Starting binder, a minibinder of 79 residues: MSDEELIDLIVEDFAEIVRLSREGGSEAEFEAVERRIVERFEAYRTRGDLLRLFLRLDLYGLRFAIRPLRDLHARLERQ
Target, the bacterial enzyme 2-amino-4-hydroxy-6-hydroxymethyldihydropteridine pyrophosphokinase: MNLVYIGLGSNMDDRARNIRTAIEHMRNSKGLKVLRVSSFYRTEPMGYEDQDWFLNAAAEVSSSLLPLQVLDLLQSIEQKMERSTPIKWGPRNIDLDILFFGDKIVEEPDLTIPHPLVEQRRFVLEPLAELAPNGIHPIHQKTFQELLDELGTAQKVEKIQGDS

Modelled complex:
């Protein structure tokens, strides 16, 4: 069994409902056990005034599956949640990413773990540090809280108060 | 054309995909934008920093673009 952190993001339709629906799909999946889900965080996109806010969360799960099996599972959930006529290069209702898989480092064409640029993305670090402030990035050998503190507050990210 | 100018154009292309999606763009309009994306990414990927492009897309609310661009890059590397 491995402790896995999964990123969830949505920027279209009912974003909170999309994230909650993806969490329910994960709860119903064999080989994953959802342990905790972070608060939801709202991010204002830079540079485009009419772009909607992005909503993000993280999930802490226990996995008996291998990393590629978890990837396949997450991609199947994304497909189940897709609109009937998906846009080839367009946004999906939900984005699901493996952020960390225990202390494993995976470098394959189709899968990179830890997820790239985690230490540069406040909308990833905020929910991670909420769940596991003392979790360790296996490459940087720093805690998620340390990475968040080092990144600073230039990126505008707001915790959503109330139901997740 | 500089790497920064190519990033800006690719970001604009994906922003246009979002606009067409909201407005109900035609198949032809999507295909035209997609051809531009492929052309511009092909020019960028052999000399530019992919992680810099991907971070810019992320910060601009266009993270959906990263996976298909990674897939395209992987296919082109196999050729």
């Amino acid at each position: 069994m491995n402790l896995v952190y999964i990123g969830l993001g949505s920027n279209m339709d009912d974003r909170a409902r999309n994230i909650r629906t993806a969490i329910e799909h994960m709860r119903n999946s064999k080989g994953l056990k959802v342990l905790r889900v972070s608060s939801f965080y709202r991010t204002e996109p830079m540079g485009y005034e009419d772009q909607d806010w992005f909503l993000n969360a993280a999930a802490e799960v226990s996995s008996s599956l291998l990393p590629l099996q978890v990837l396949d599972l997450l991609q199947s959930i994304e497909q189940k949640m897709e609109r009937s006529t998906p846009i080839k290069w367009g946004p999906r209702n939900i984005d699901l990413d493996i952020l960390f898989f225990g202390d494993k480092i995976v470098e394959e064409p189709d899968l990179t773990i830890p997820h790239p640029l985690v230490e540069q993305r406040r909308f990833v670090l905020e929910p991670l540090a909420e769940l596991a402030p003392n979790g360790i990035h296996p490459i940087h050998q720093k805690t998620f809280q340390e990475l968040l503190d080092e990144l600073g507050t230039a990126q505008k990210v707001e915790k959503i108060q109330g139901d997740s | 054309m500089s790497d920064e100018e190519l990033i800006d154009l690719i970001v604009e292309d994906f922003a246009e995909i979002v606009r067409l999606s909201r407005e109900g763009g035609s198949e032809a309009e999507f295909e035209a934008v997609e051809r531009r994306i492929v052309e511009r990414f092909e020019a960028y990927r052999t000399r530019g920093d992919l992680l810099r492009l991907f971070l810019r897309l992320d910060l601009y609310g266009l993270r959906f673009a990263i996976r298909p661009l990674r897939d395209l890059h992987a296919r082109l590397e196999r050729q």

The target enzyme works in folate synthesis. Every structure and every binding outcome described here is the output of a structure prediction model; nothing was measured.

The site mixes three kinds of surface. One is a loop running I87, K88, W89, G90, P91, with the broad aromatic face of W89 at its center. Beside it lies a charged patch, where E78, D95 and D97 are acidic and R92 is basic. Farther along come P109, H115, P116 and L117, then Q120, R121 and F123, with P45, M46, Y48 and D50 on another edge.

The starting binder is a bundle of four helices. F14 and I17 on helix 1, E34, I37 and V38 on helix 2, and F64, P68, L69 and L72 on helix 4 all pack on target W89. R67 on helix 4 reaches target E78 and D97, D58 on helix 3 pairs with target R121, and Y60 lies against target M46, G47 and Y48. Each variant below changes the best design so far, called the reference.

I66->V

This variant makes a single change on helix 4, I66->V. The modelled interface improves by a large margin, and the variant becomes the reference. I66 has no steady contact with the target, while V66 only lightly touches target L117 and R121. Nearby, binder L51 moves its packing from target L117 to Q120, and binder R63 no longer sits close to the like-charged R121. Relief of that repulsion may help, but the contacts do not account for so large a gain.

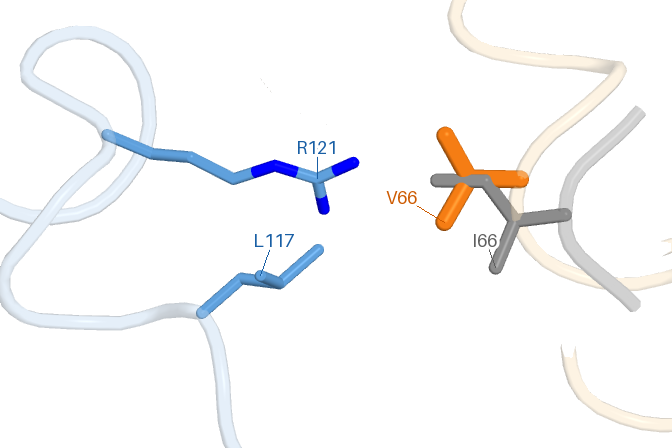
Close-up of I66->V, with the old side chain in gray, the new one in orange, and target residues L117 and R121 in blue. Each close-up shows one of several predicted models, with close polar atoms joined by dashes; the text goes by what most predictions agree on, which may be fewer bonds.

R22->K, L62->N, F64->V, R78->N

Four changes come together here: R22->K on helix 1, L62->N in the loop before helix 4, and F64->V and R78->N on helix 4. Predicted binding is far weaker, so the reference stays. K22 keeps the hydrogen bond to the backbone of target D50 and the salt bridge with D52, and N62 touches target Q51 as lightly as L62 did. The other two positions lose more. F64 packs on target W89, G90 and P91, whereas V64 reaches only target F54; N78 gives up a salt bridge with target D110. Valine is probably too small to cover the surface that phenylalanine covers, though the four changes are not separated.

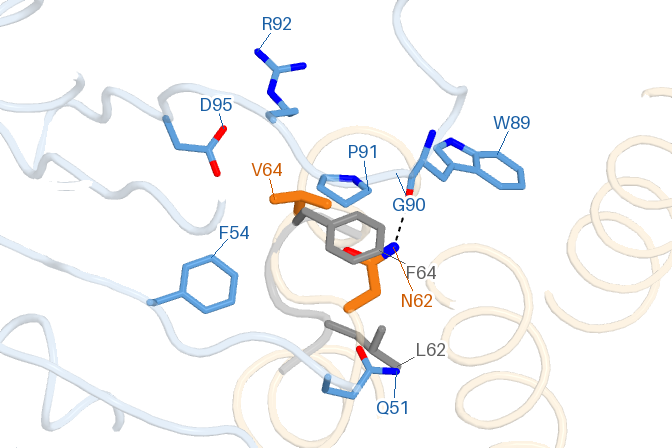
Close-up of F64->V and L62->N, with target residues Q51, F54, W89, G90, P91, R92 and D95.

V38->L, Y60->L, V66->L, R70->K

The next variant carries V38->L on helix 2, Y60->L on helix 3, and V66->L and R70->K on helix 4. By the model it is far less likely to bind, and it is set aside. L38 loses the packing of V38 on target W89, and L66 loses even the light touches of V66. L60 still packs on target Y48 but no longer on M46. K70 only brushes target P109, H115 and P116, where R70 packs on P116. Binder R22 also loses its salt bridge with target D52. Several small losses may add up here, and no single change can be blamed.

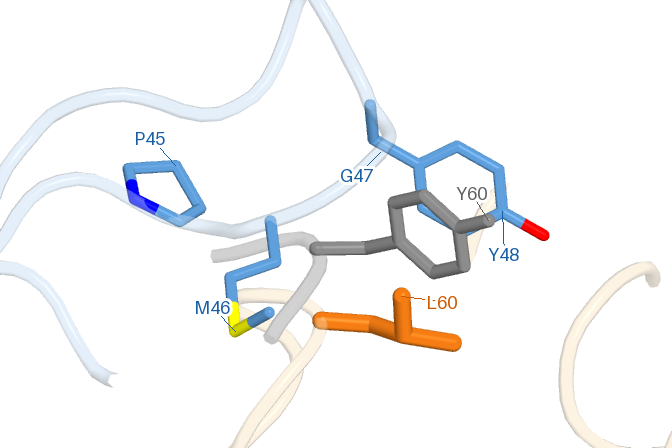
Close-up of Y60->L, with target residues P45, M46, G47 and Y48.

A15->R, F30->Y, R67->Q, P68->K

A15->R on helix 1, F30->Y on helix 2, and R67->Q and P68->K on helix 4 are made at once. The modelled interface deteriorates badly: the model no longer settles on a placement for the binder, so the new side chains have no contacts worth reading. In the reference, A15 only grazes target Q51, F30 packs on I87, and P68 packs on W89. R67 does the most, with salt bridges to target E78 and D97 and a hydrogen bond to the backbone of L96, despite lying close to the like-charged R92. Glutamine has no charge to offer those acids, which may be part of the failure.

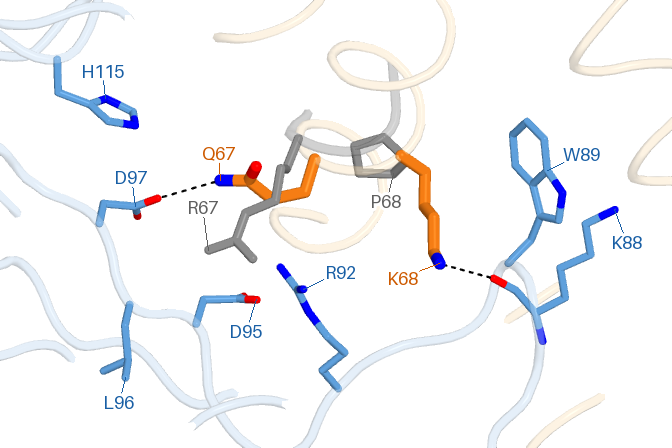
Close-up of R67->Q and P68->K, with target residues K88, W89, R92, D95, L96, D97 and H115.

P68->A

Only one residue differs in this variant, P68->A on helix 4. Predicted binding is far weaker, and the reference is unchanged. P68 packs on target W89; with A68 the model again finds no placement it trusts. Because the change is made alone, the loss belongs to it, at least in this sequence. Without a dependable pose, the contacts cannot show why.

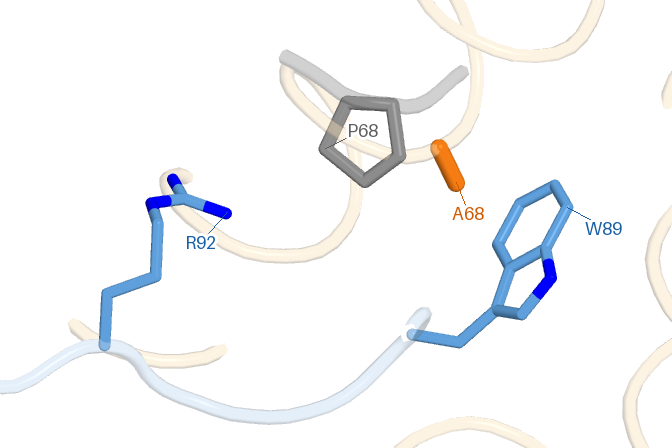
Close-up of P68->A, with the variant laid onto the earlier design's pose and target residues W89 and R92.

E34->Q, G61->A, L62->F, R70->N

This variant combines E34->Q on helix 2, G61->A and L62->F in the loop, and R70->N on helix 4. It is less likely to bind, by the model, and is not carried forward. Several contacts look richer: Q34 still packs on target W89 and adds a hydrogen bond to the backbone of K88, A61 packs on P45, and F62 packs on Y48 and Q51. Against that, N70 loses the packing of R70 on target P116, and binder R63 loses its hydrogen bond to target N56. Asparagine is short and polar, probably a poor partner for a proline, but the share of each change is unknown.

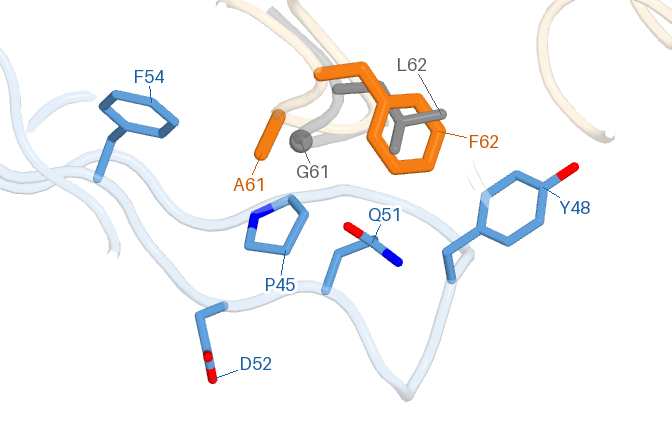
Close-up of G61->A and L62->F, with target residues P45, Y48, Q51, D52 and F54.

A15->L, E34->K, L55->N, D58->E

Here the changes are A15->L on helix 1, E34->K on helix 2, and L55->N and D58->E on helix 3. The modelled interface deteriorates sharply, and the reference holds. Taken one by one the new residues look serviceable. K34 still packs on target W89, N55 packs on L117 and hydrogen-bonds to R121, and E58 keeps the salt bridge with R121 while losing F123. L15 has no steady contact. Yet the whole binder shifts. Binder R22 leaves target D52 and comes close to target R15, L51 loses Q120, and R63 loses its packing on target F54. Repulsion between the two arginines may contribute.

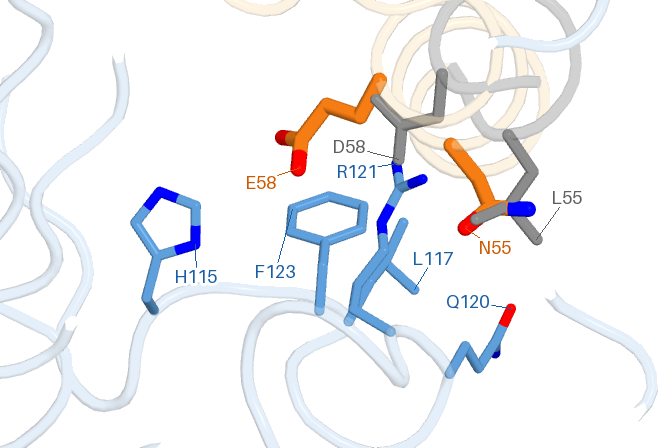
Close-up of D58->E and L55->N, with target residues H115, L117, Q120, R121 and F123.

F14->Y, D58->R, F64->L, R70->S

F14->Y on helix 1, D58->R on helix 3, and F64->L and R70->S on helix 4 form the next set. Binding is predicted to be far weaker, with no dependable placement, and the reference remains. The set touches two residues that pack on target W89, F14 and F64, as well as R70 on P116. It also reverses the charge at D58, which pairs with target R121. An arginine there would offer R121 a like charge, a plausible source of trouble, though not one isolated here.

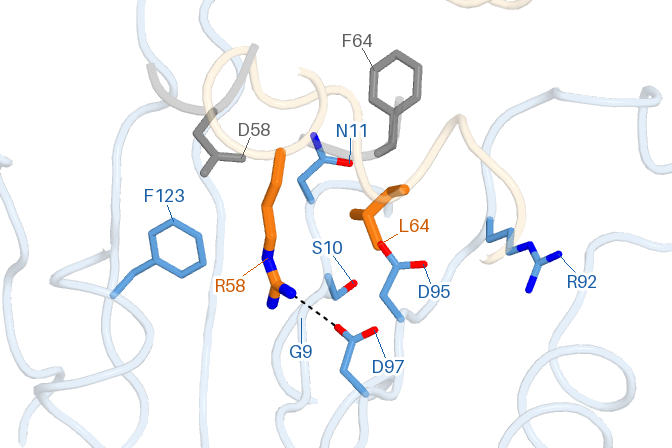
Close-up of F64->L and D58->R, with target residues G9, S10, N11, R92, D95, D97 and F123.

V11->I, L51->D, L55->I, R67->W

V11->I on helix 1, L51->D and L55->I on helix 3, and R67->W on helix 4 are tried together. The variant is far less likely to bind, by the model, and is dropped. I11 packs on target Y48 just as V11 did, I55 holds Q120 and adds L117, and D51 swaps Q120 for L117. The striking loss is at W67, which makes no steady contact in place of all that R67 does. Binder R63 picks up a salt bridge with target D97 but gives up N56. Tryptophan cannot supply the positive charge this acidic patch appears to reward.

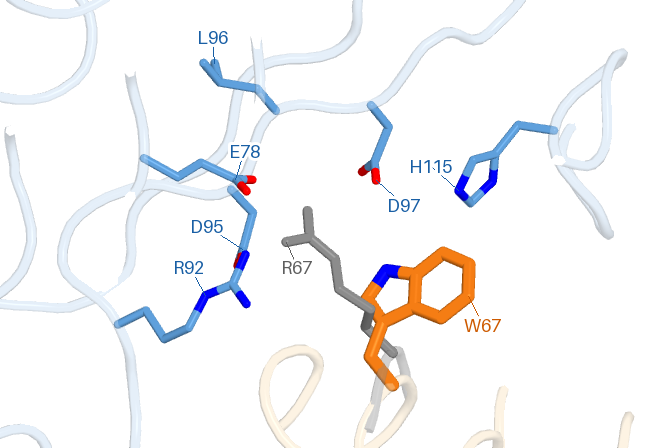
Close-up of R67->W, with target residues E78, R92, D95, L96, D97 and H115.

F14->M, R22->I, Y60->A, L69->Y

This set holds F14->M and R22->I on helix 1, Y60->A on helix 3 and L69->Y on helix 4. Predicted binding is much weaker, and the reference survives. M14 and Y69 both still pack on target W89. I22, however, loses the hydrogen bond to the backbone of D50 and the salt bridge with D52, as expected of an uncharged side chain. A60 leaves only light touches on target P45, M46, Q51 and F54. The pose shifts as well, costing L51 its packing on Q120 and R63 its packing on target F54.

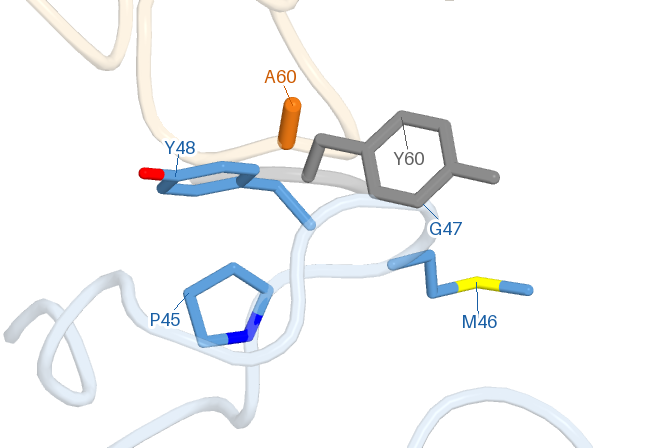
Close-up of Y60->A, with target residues P45, M46, G47 and Y48.

P68->F

Position 68 changes alone again, this time P68->F. The modelled interface is worse, and the change is not kept. F68 does pack on target W89, as P68 did, but the binder shifts around it. I37 and V38 on helix 2 lose W89, and L51 loses Q120, while I17 gains I87 and W89 and S21 gains P91. The larger ring may crowd the helix 2 residues away from the tryptophan.

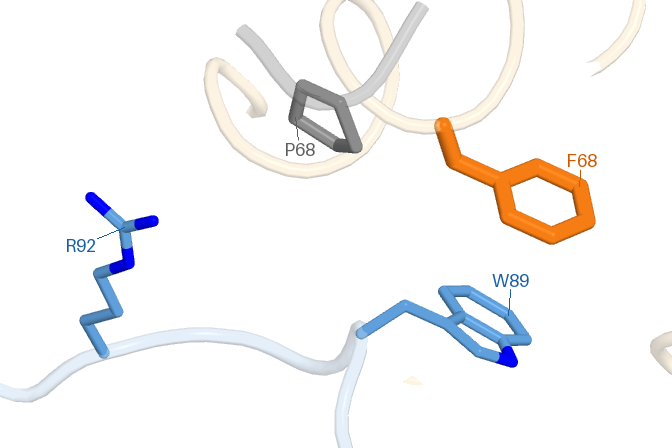
Close-up of P68->F, with target residues W89 and R92.

R67->Y

The one change is R67->Y on helix 4. By the model, binding is far less likely, and the reference stays in place. Y67 hydrogen-bonds to target E78 and packs on R92, but the salt bridges with E78 and D97 and the hydrogen bond to the backbone of L96 are gone. R63 gains a salt bridge with D97, while R70 loses P116. With nothing else altered, this is the clearest sign that arginine matters here, probably for its charge.

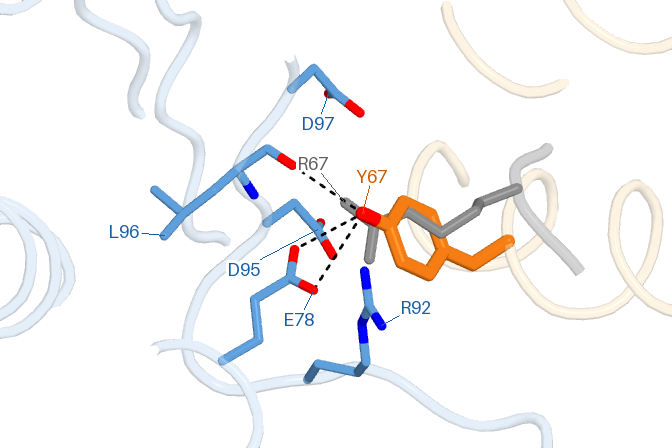
Close-up of R67->Y, with target residues E78, R92, D95, L96 and D97.

V18->N, L59->Q, Y60->H, P68->A

V18->N on helix 1, L59->Q and Y60->H on helix 3, and P68->A on helix 4 are combined. Predicted binding is stronger, and this variant becomes the reference. Q59 keeps the backbone-to-backbone hydrogen bond with target M46 but not the packing on it. H60 touches P45 and M46 only lightly, and N18 brushes P91. A68 packs on W89, although the same change alone failed in the earlier sequence. Elsewhere S21 packs on P91, and R67 gains a salt bridge with D95, a fitting partner for its charge. Which change makes alanine tolerable is not resolved.

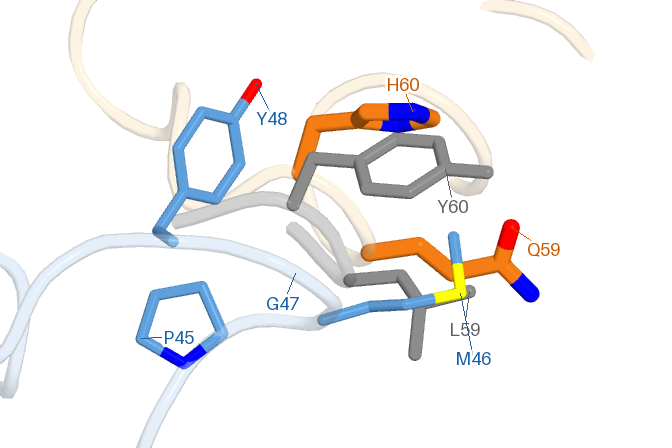
Close-up of Y60->H and L59->Q, with target residues P45, M46, G47 and Y48.

F14->M, L62->Y, R67->F, L72->K

Against the new reference, this variant has F14->M on helix 1, L62->Y in the loop, and R67->F and L72->K on helix 4. The modelled interface deteriorates greatly, the placement becomes unreliable, and the reference is kept. F14 now touches target W89 only lightly and L62 has no steady contact, so those positions had less to lose. R67 has its salt bridge with D95, and L72 packs on W89. Phenylalanine removes the charge facing D95, a likely but unproven part of the loss.

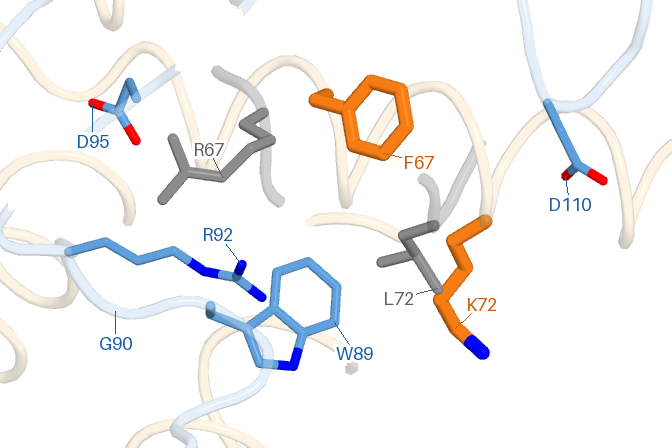
Close-up of R67->F and L72->K, with target residues W89, G90, R92, D95 and D110.

A15->S, F54->Y, R70->L, D71->E

The last set is A15->S on helix 1, F54->Y on helix 3, and R70->L and D71->E on helix 4. The variant is more likely to bind, by the model, and becomes the reference. S15 and E71 have no steady contact, like the residues they replace. Y54 packs on target L117 as binder F54 did. L70 gives up a hydrogen bond to H115 but keeps its packing on P116, where a nonpolar side chain is a natural match. R78 now also packs on P109. These contacts hint at the gain without fully explaining it.

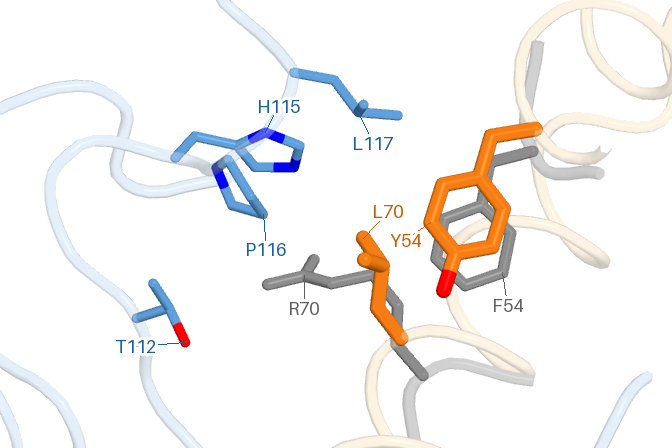
Close-up of R70->L and F54->Y, with target residues T112, H115, P116 and L117.

What this target wants from a binder

That last variant is the best design overall, predicted to be far more likely to bind than the starting one.

Final binder: MSDEELIDLIVEDFSEINRLSREGGSEAEFEAVERRIVERFEAYRTRGDLLRLYLRLDQHGLRFAVRALLELHARLERQ

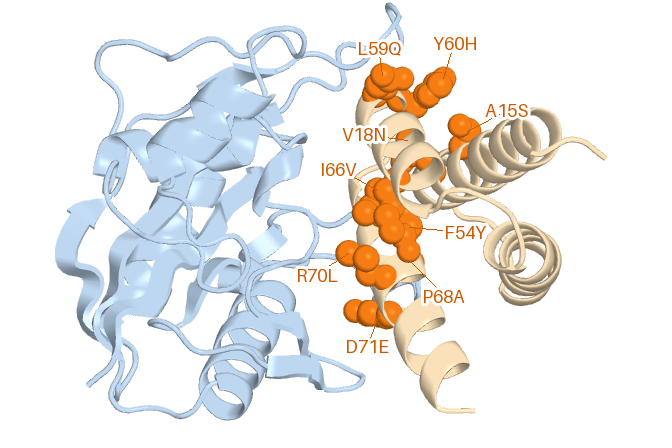
The whole final complex, target in pale blue and binder in pale orange, with the side chains that differ from the start as orange spheres.

The predictions favor building around target W89. In the final model, F14, E34, I37, V38, F64, A68 and L72 all pack on it. Large nonpolar side chains look safest at 14 and 64, since every set that alters either one fares far worse, though never in isolation. Position 68 depends on its surroundings: alanine fails alone but belongs to a set that improves, while phenylalanine alone is worse.

Keep arginine at 67, facing E78, D95 and the backbone of L96. Glutamine, tryptophan, tyrosine and phenylalanine all accompany large losses, and tyrosine does so alone. R63, never altered, supports it in the final model with hydrogen bonds to T43 and N56 and packing on target F54 and F123.

On helix 3, an acid at 58 suits target R121. Aspartate is the safer choice: glutamate keeps the salt bridge but sits in a failing set, as does the charge-reversing arginine. Position 54 accepts phenylalanine or tyrosine against L117. Position 70 favors leucine against P116; lysine, asparagine and serine appear only in sets that lose. Position 60 tolerates histidine in an improving set, so heavy packing there seems unnecessary.

Avoid removing charge at 67, shrinking F64, or judging a change by its own contacts alone, because several variants keep good local contacts while the binder as a whole shifts or loses its footing.